# Substitutions in a minibinder against a STAS/SEC14 domain-containing protein

The target was a STAS/SEC14 domain-containing protein from Bacillales.

Target sequence: MAKFETKIKDDVFYFKYLEMAATVEEAKEQAAFVKSELSKPGIKKFLNDNSHIKTVAKPEVSEIWGELMEWVASNVDKNATITPSVTLKMQLNRLSKKAGTYESVRAFTDLDQALAFIGAPDFKM

Starting binder: SYKYFLFIADDDGDDGDGSDEDEDYIFFNAFERYLRRLLRAAGNYSNAELVDKLETLLYYLDGQFAGSKNPEILRLYRRLRRRIRRLIRRYRQ

The two are predicted to dock like this:
Amino acid sequence: MAKFETKIKDDVFYFKYLEMAATVEEAKEQAAFVKSELSKPGIKKFLNDNSHIKTVAKPEVSEIWGELMEWVASNVDKNATITPSVTLKMQLNRLSKKAGTYESVRAFTDLDQALAFIGAPDFKM
Amino acid sequence: SYKYFLFIADDDGDDGDGSDEDEDYIFFNAFERYLRRLLRAAGNYSNAELVDKLETLLYYLDGQFAGSKNPEILRLYRRLRRRIRRLIRRYRQ
């Protein structure tokens, strides 16, 4: 069963998590895949959709995604994360503010606001 | 860094006024609610599963608060940390 879905349109790479990685190896493969897709010519924006995630990531998985997100902040023009939780939105945005990346990396609970932030208001899921 | 990927399934509050102090209390209360819900559901888990979940919660709690400069937040954090550590010891027996 697929644990994630993807779509590329224009300069946007869309990644939707359906189920959290169960192992460190799986998380590393997923992070490498995302980094590879974001490195393609013409891709400038990352739309990361966590709206279906209902579990807490294991520390090792969280660290792998955190390293990916540091690379994203330095290599992608804009990243929006969609989260089902206002509290998690606040936590993620505080992380971006502390890392000095809030101008290009933000979290949202609302899809339209996420799309507006990355400059892709007509993006269709 | 981006070490936090925490899901808290009790999102019924507003964003507050945006001050760091108000956010810290909101975050702390969310950790307490998560722990309370986990313990109410403890019968659904083996001890090993509970220990894993408690260690995960502790990881995120430490990441959120260990560096706080607010003395009252640090006191609340240390009290919750001690409680979680005691629960981990209990369930490992």

All structures were computed rather than measured, so every binding effect is a prediction.

## 1. L6Y/T56M

Binder loop residue Leu6 grazed target Val56 and Leu88, while Thr56, in binder helix 2, rested on target Pro59. Relative to the starting design, L6Y/T56M seemed to disfavor complex formation in the prediction. Tyr6 reached target Met20 and Trp65 and hydrogen-bonded to Asn50, and Met56 covered target Lys58 and Pro59. Losses elsewhere, including binder Phe7 contacts with target Lys54 and Pro84, may have outweighed these gains. The starting design remained the incumbent.

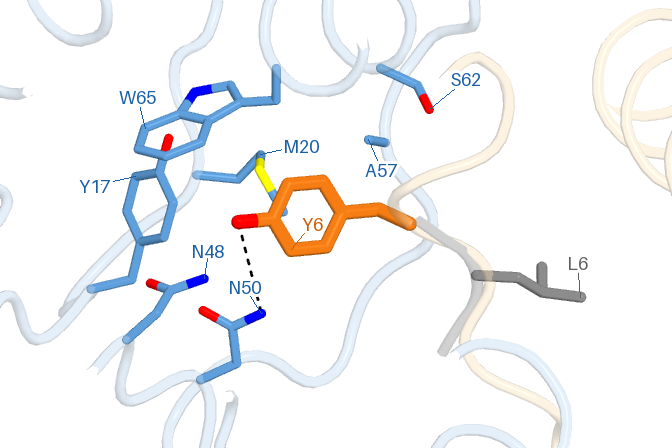
L6Y, with the old side chain gray, the new one orange, and target residues including Met20, Asn50 and Trp65 blue. These views use one predicted model apiece and draw its polar contacts as dashes; only those that persist from model to model count as bonds in the text.

## 2. S1G/K3R/I8V

In the binder loop, Ser1 brushed target Glu70, Lys3 target Ser62, and Ile8 target Ser85 and Gln91. The variant was expected to bind about as well as the incumbent. All the new residues stayed marginal to the interface, probably explaining the indifference. None was kept.

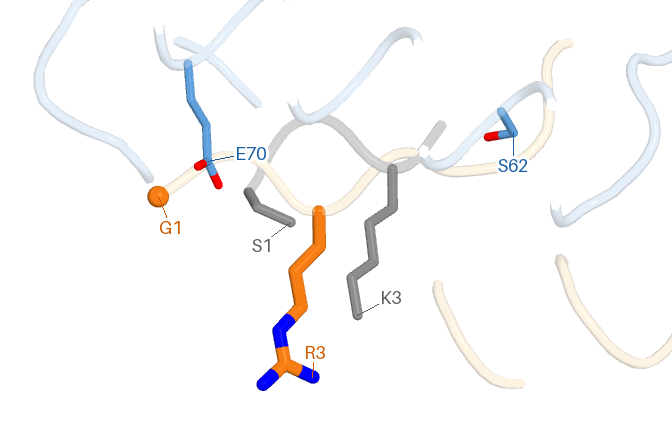
K3R and S1G, with target Ser62 and Glu70.

## 3. K3R/L6F

Binder Lys3 skimmed target Ser62, as binder Leu6 did target Val56 and Leu88. With K3R/L6F introduced, predicted affinity rose. Arg3 stayed peripheral, but Phe6 nestled among target Tyr17, Met20, Ile53, Ala57 and Trp65. Burying a ring in this hydrophobic pocket was the likely benefit, although L6F was not tested alone. Both substitutions were carried forward.

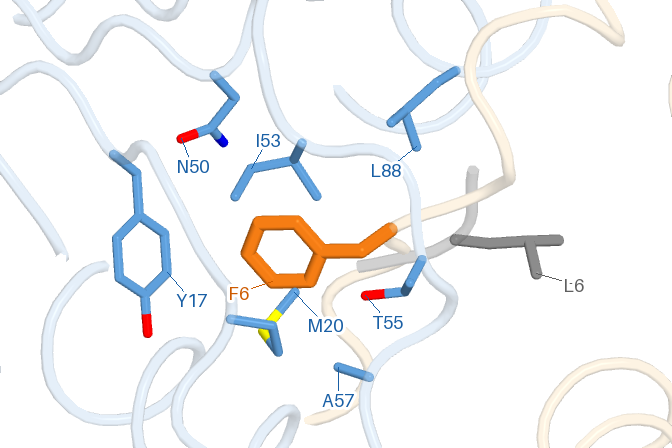
L6F, with target residues including Tyr17, Met20, Ile53 and Ala57.

## 4. I8V/Q64A

Binder Ile8 lightly touched target Lys54 and Val56, and Gln64, in binder helix 2, hydrogen-bonded to target Gln91. Set against the incumbent, the variant was predicted to bind more weakly. Val8 stayed marginal, Ala64 lacked the hydrogen-bonding amide, and binder Phe27 lost contact with target Met90 and Arg94. Removing the polar link may have loosened the surrounding patch. The incumbent stood.

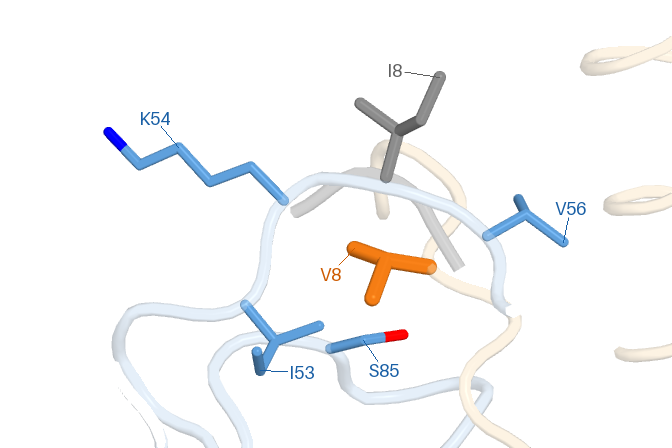
I8V, with target Ile53, Lys54, Val56 and Ser85.

## 5. E23Q

Glu23, in binder helix 1, lay against target Met90 and formed a salt bridge with Arg94. E23Q left predicted binding essentially unchanged. Neutral Gln23 hardly reached either residue, while binder Asp20 gained contact with target Arg94. The salt bridge therefore appeared dispensable, perhaps because a neighbor could compensate. Glu23 was retained.

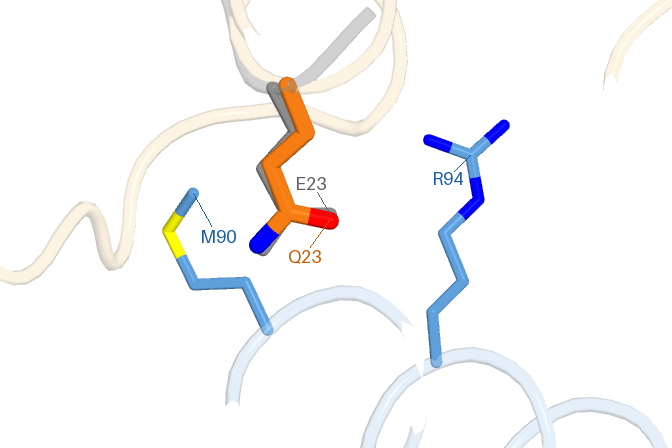
E23Q, with target Met90 and Arg94.

## 6. F6Y

Binder Phe6 occupied the pocket around target Met20 and Trp65. Adding F6Y was expected to make little difference to binding. Tyr6 lay against target Gln91 instead, and binder Tyr4 lost its hydrogen bond to target Asn50. The loop apparently had another arrangement of comparable merit. The incumbent kept Phe6.

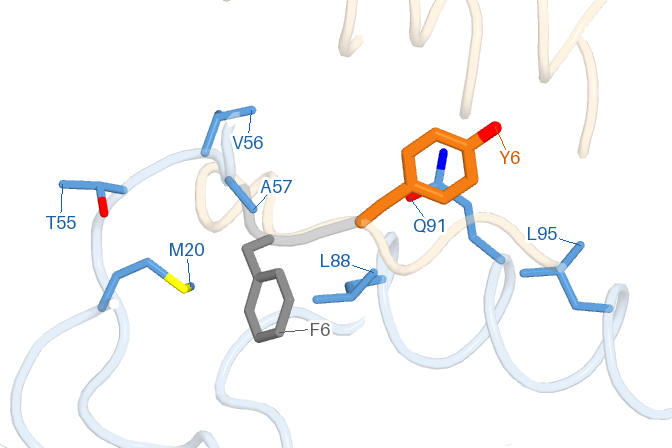
F6Y, with target residues including Met20, Ala57 and Gln91.

## 7. D12S/F27N/A30Q

Binder loop residue Asp12 had no lasting target contact. In binder helix 1, Phe27 covered target Thr87, Met90, Gln91 and Arg94, and Ala30 grazed target Thr87. Relative to the incumbent, D12S/F27N/A30Q was predicted to disfavor complex formation. Gln30 met target Thr87, but Asn27 retained only Gln91 on the target. A small amide probably replaced the broad ring poorly, though the substitutions were not separated. The variant was dropped.

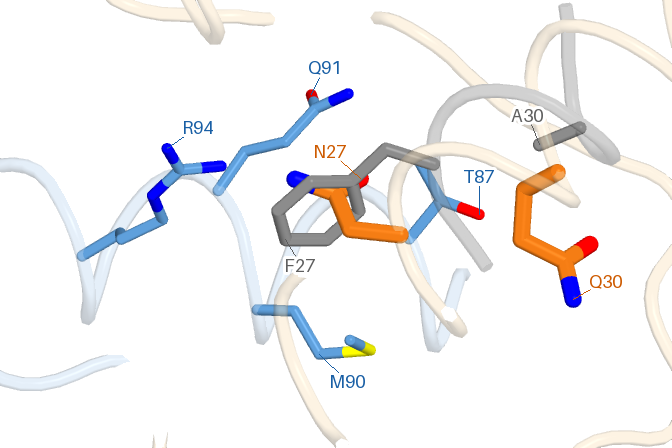
F27N and A30Q, with target Thr87, Met90, Gln91 and Arg94.

## 8. I8Y/D12N/Y59D

Binder Ile8 skimmed target Lys54 and Val56, and binder Asp12 had no regular partner. Tyr59, in binder helix 2, lay on target Pro59 and hydrogen-bonded to Glu63. The variant was expected to bind far less tightly than the incumbent. It could not be placed reliably on the target and was discarded. Trading a ring for a carboxylate near target Glu63 was one possible cause.

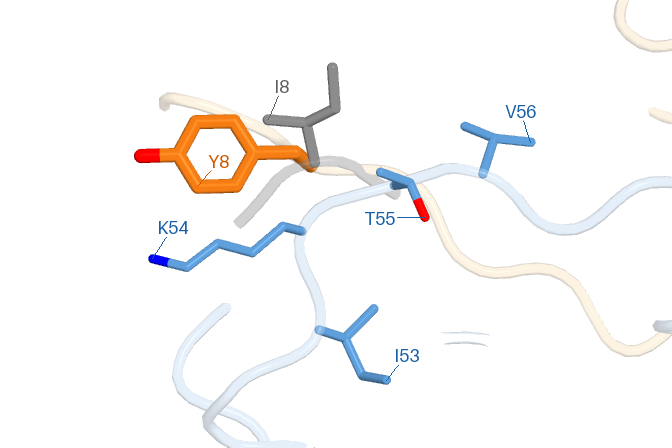
I8Y, with target Ile53, Lys54, Thr55 and Val56.

## 9. A9S

Binder loop residue Ala9 made no persistent target contact. With A9S introduced, computed affinity fell. Ser9 made none either, so the contacts did not explain the loss. Ala9 stayed.

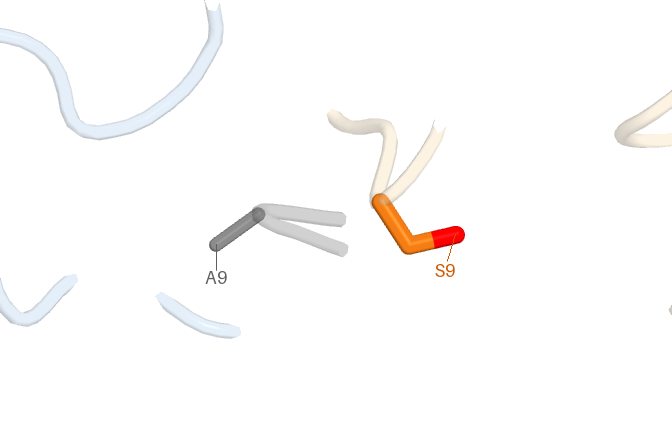
A9S, with the old binder laid onto the new pose and no target residue close enough to draw.

## 10. Y59N

Binder Tyr59 rested against target Pro59 and Glu63, hydrogen-bonding to the latter. Versus the incumbent, Y59N was predicted to bind far more weakly. No dependable bound arrangement emerged. Since even a neutral replacement did this alone, losing the tyrosine's packing and hydrogen bond could also have explained variant 8 without any charge repulsion. Tyr59 was retained.

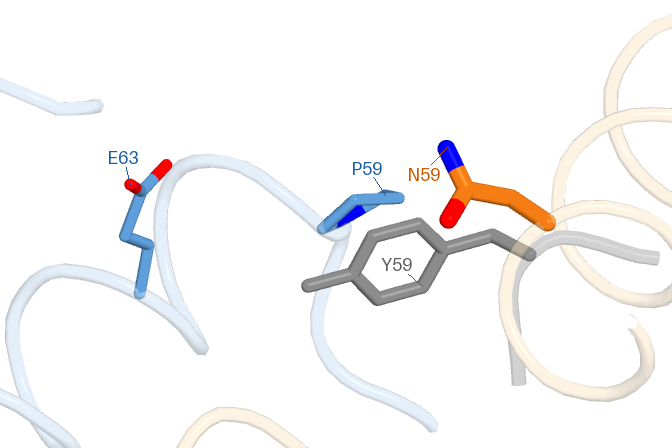
Y59N, with target Pro59 and Glu63.

## 11. F6P/D12E/G16I

Binder Phe6 filled the pocket by target Tyr17 and Met20, while binder loop residues Asp12 and Gly16 lacked stable contacts. F6P/D12E/G16I left modeled binding about the same. Pro6 met target Leu88, Gln91, Leu92 and Leu95, and Ile16 reached target Met90. Binder Phe5 took over contacts with target Tyr17, Met20 and Ala57, suggesting that a neighboring ring could stand in for Phe6. The incumbent stood.

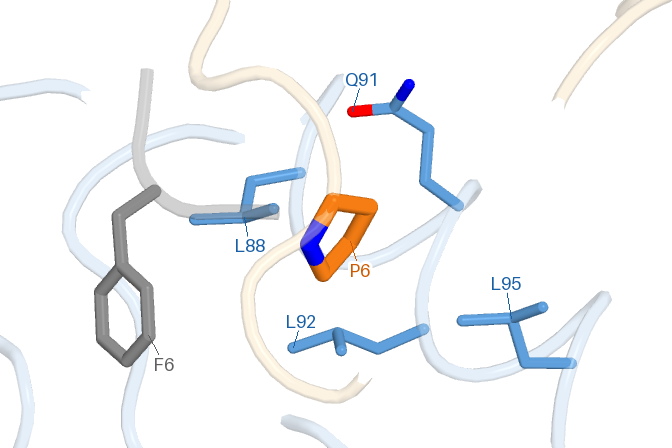
F6P, with the old binder laid onto the new pose beside target Leu88, Gln91, Leu92 and Leu95.

## 12. F6H

Binder Phe6 contacted target Tyr17, Met20, Ile53, Ala57 and Trp65. Adding F6H was expected to make binding weaker. His6 only brushed target Thr55, Val56 and Leu88, and binder Tyr4 lost its hydrogen bonds to target Asn48 and Asn50 and its contact with Trp65. Unlike tyrosine or proline, the more polar histidine apparently found no alternative packing. It was not kept.

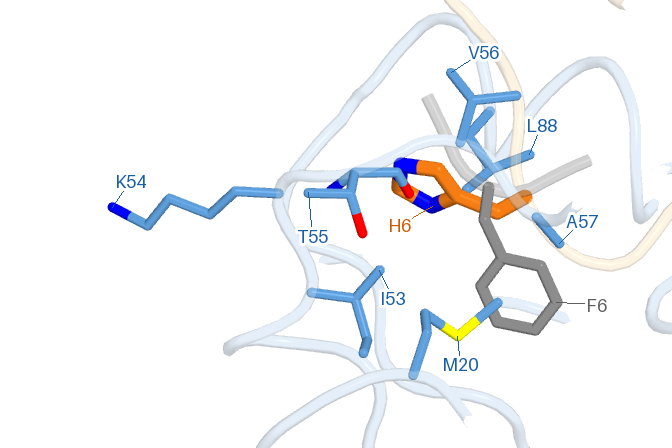
F6H, with target residues including Met20, Thr55, Val56 and Leu88.

## 13. E23A

Binder Glu23 leaned on target Met90 and paired with Arg94. Relative to the incumbent, E23A seemed to disfavor the modeled complex. Ala23 scarcely reached either residue, and binder Tyr4 lost contact with target Leu92. Because glutamine had been tolerated, length or polarity probably mattered more than charge. Glu23 stayed.

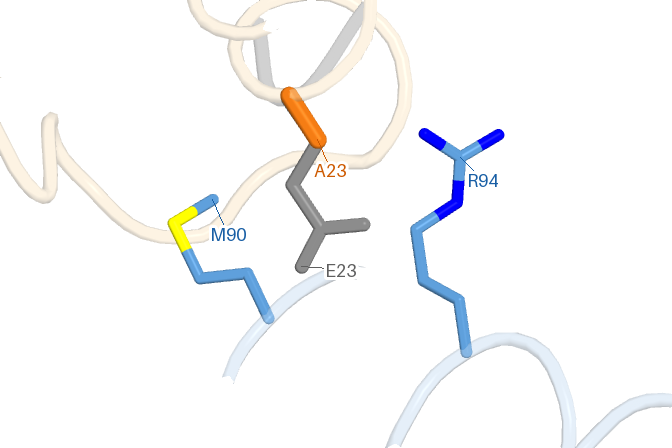
E23A, with target Met90 and Arg94.

## 14. F5P/G13V/F28Y

Binder loop residue Phe5 lay against target Leu88 and Gln91, while Gly13 in the same loop and Phe28 in binder helix 1 had no sustained contacts. The variant was expected to bind more tightly than the incumbent. Pro5 sat on target Leu88 and Leu92, Val13 grazed target Val86 and Thr87, and Tyr28 stayed off the interface. Binder Asp20 gained a salt bridge to target Arg94. Proline may have stiffened the loop against the leucines, but no substitution could be credited individually. All were carried forward.

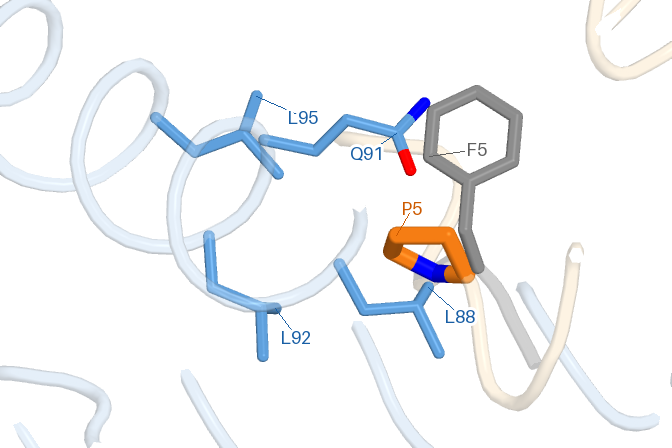
F5P, with target Leu88, Gln91, Leu92 and Leu95.

## 15. G18Y

Binder loop residue Gly18 had no consistent target contact. With G18Y introduced, predicted affinity rose. Tyr18 settled on target Met90, and binder Asp11 gained contact with target Ser85 and a hydrogen bond to the target's Val86 backbone. Aromatic rings pack well against methionine, and this one may also have steadied the loop. The variant became the incumbent.

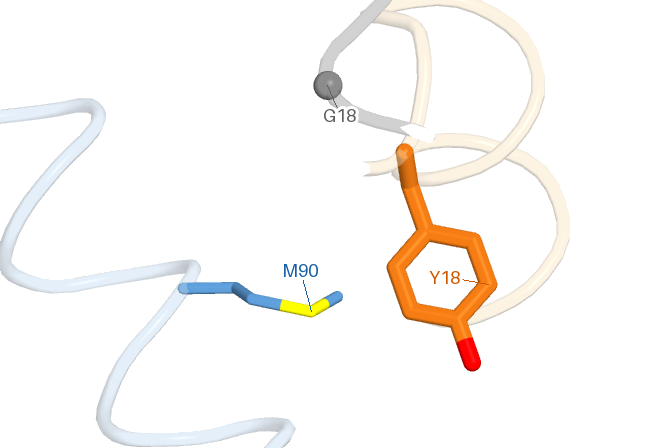
G18Y, with target Met90.

## 16. D20E/E23F

In binder helix 1, Asp20 made a backbone hydrogen bond to target Arg94, while Glu23 paired with that arginine and touched target Met90. Compared with the incumbent, D20E/E23F was predicted to bind far more weakly. Glu20 formed a salt bridge with target Arg94, and Phe23 covered target Met90, Gln91 and Arg94. However, binder Ile26 and Phe27 both lost target Met90. The new ring may have crowded them out, although D20E could have contributed. The variant was dropped.

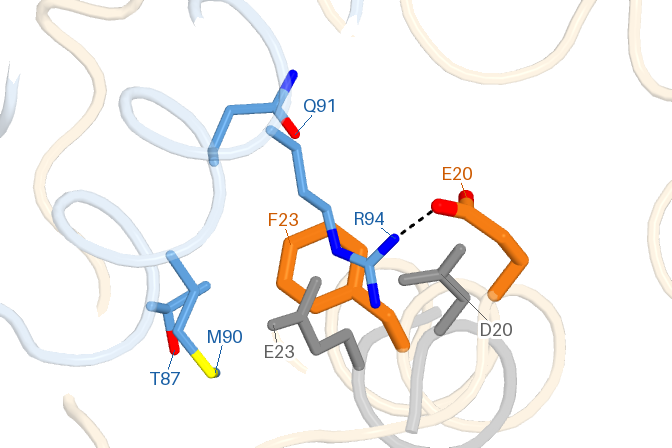
E23F and D20E, with target Thr87, Met90, Gln91 and Arg94.

## The final design and what the predictions favored

Variant 15 was the best overall. It carried K3R/F5P/L6F/G13V/G18Y/F28Y and was predicted to bind far better than the starting design, with a confidently modeled interface.

Final binder: SYRYPFFIADDDVDDGDYSDEDEDYIFYNAFERYLRRLLRAAGNYSNAELVDKLETLLYYLDGQFAGSKNPEILRLYRRLRRRIRRLIRRYRQ

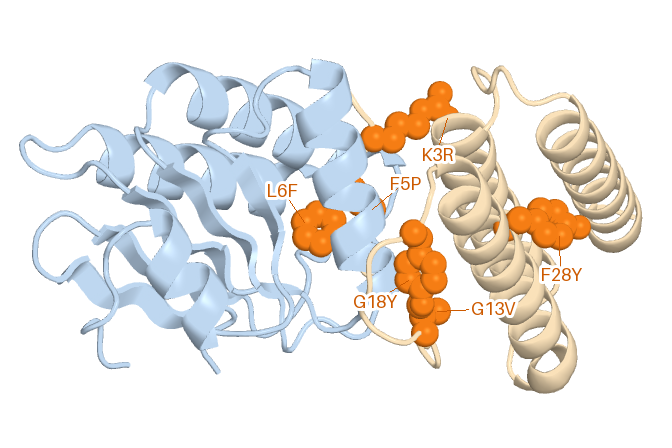
The final complex, with the target pale blue, the binder pale orange, and side chains that differ from the start as orange spheres.

In the binder loop, the predictions favored a hydrophobic ring such as Phe6 in the pocket formed by target Tyr17, Met20, Ala57 and Trp65, although rearrangement accommodated tyrosine or proline at that position. Beside it, binder Tyr4 hydrogen-bonded to target Asn48 and Asn50, and compact Pro5 fitted against target Leu88, Leu92 and Leu95.

Around target Met90, they favored nonpolar packing from binder Tyr18, Ile26 and Phe27, with a long polar side chain at binder position 23 near target Arg94. In binder helix 2, the clearest preference was for Tyr59, which joined ring packing on target Pro59 with a hydrogen bond to target Glu63. The amide of binder Gln64 probably helped at target Gln91.

The predictions argued against small polar residues at binder position 59, histidine at 6, serine at 9 and alanine at 23. Shrinking binder Phe27 or Gln64, or putting a bulky ring at 23, also looked unfavorable, though only in combination with other substitutions were these tested.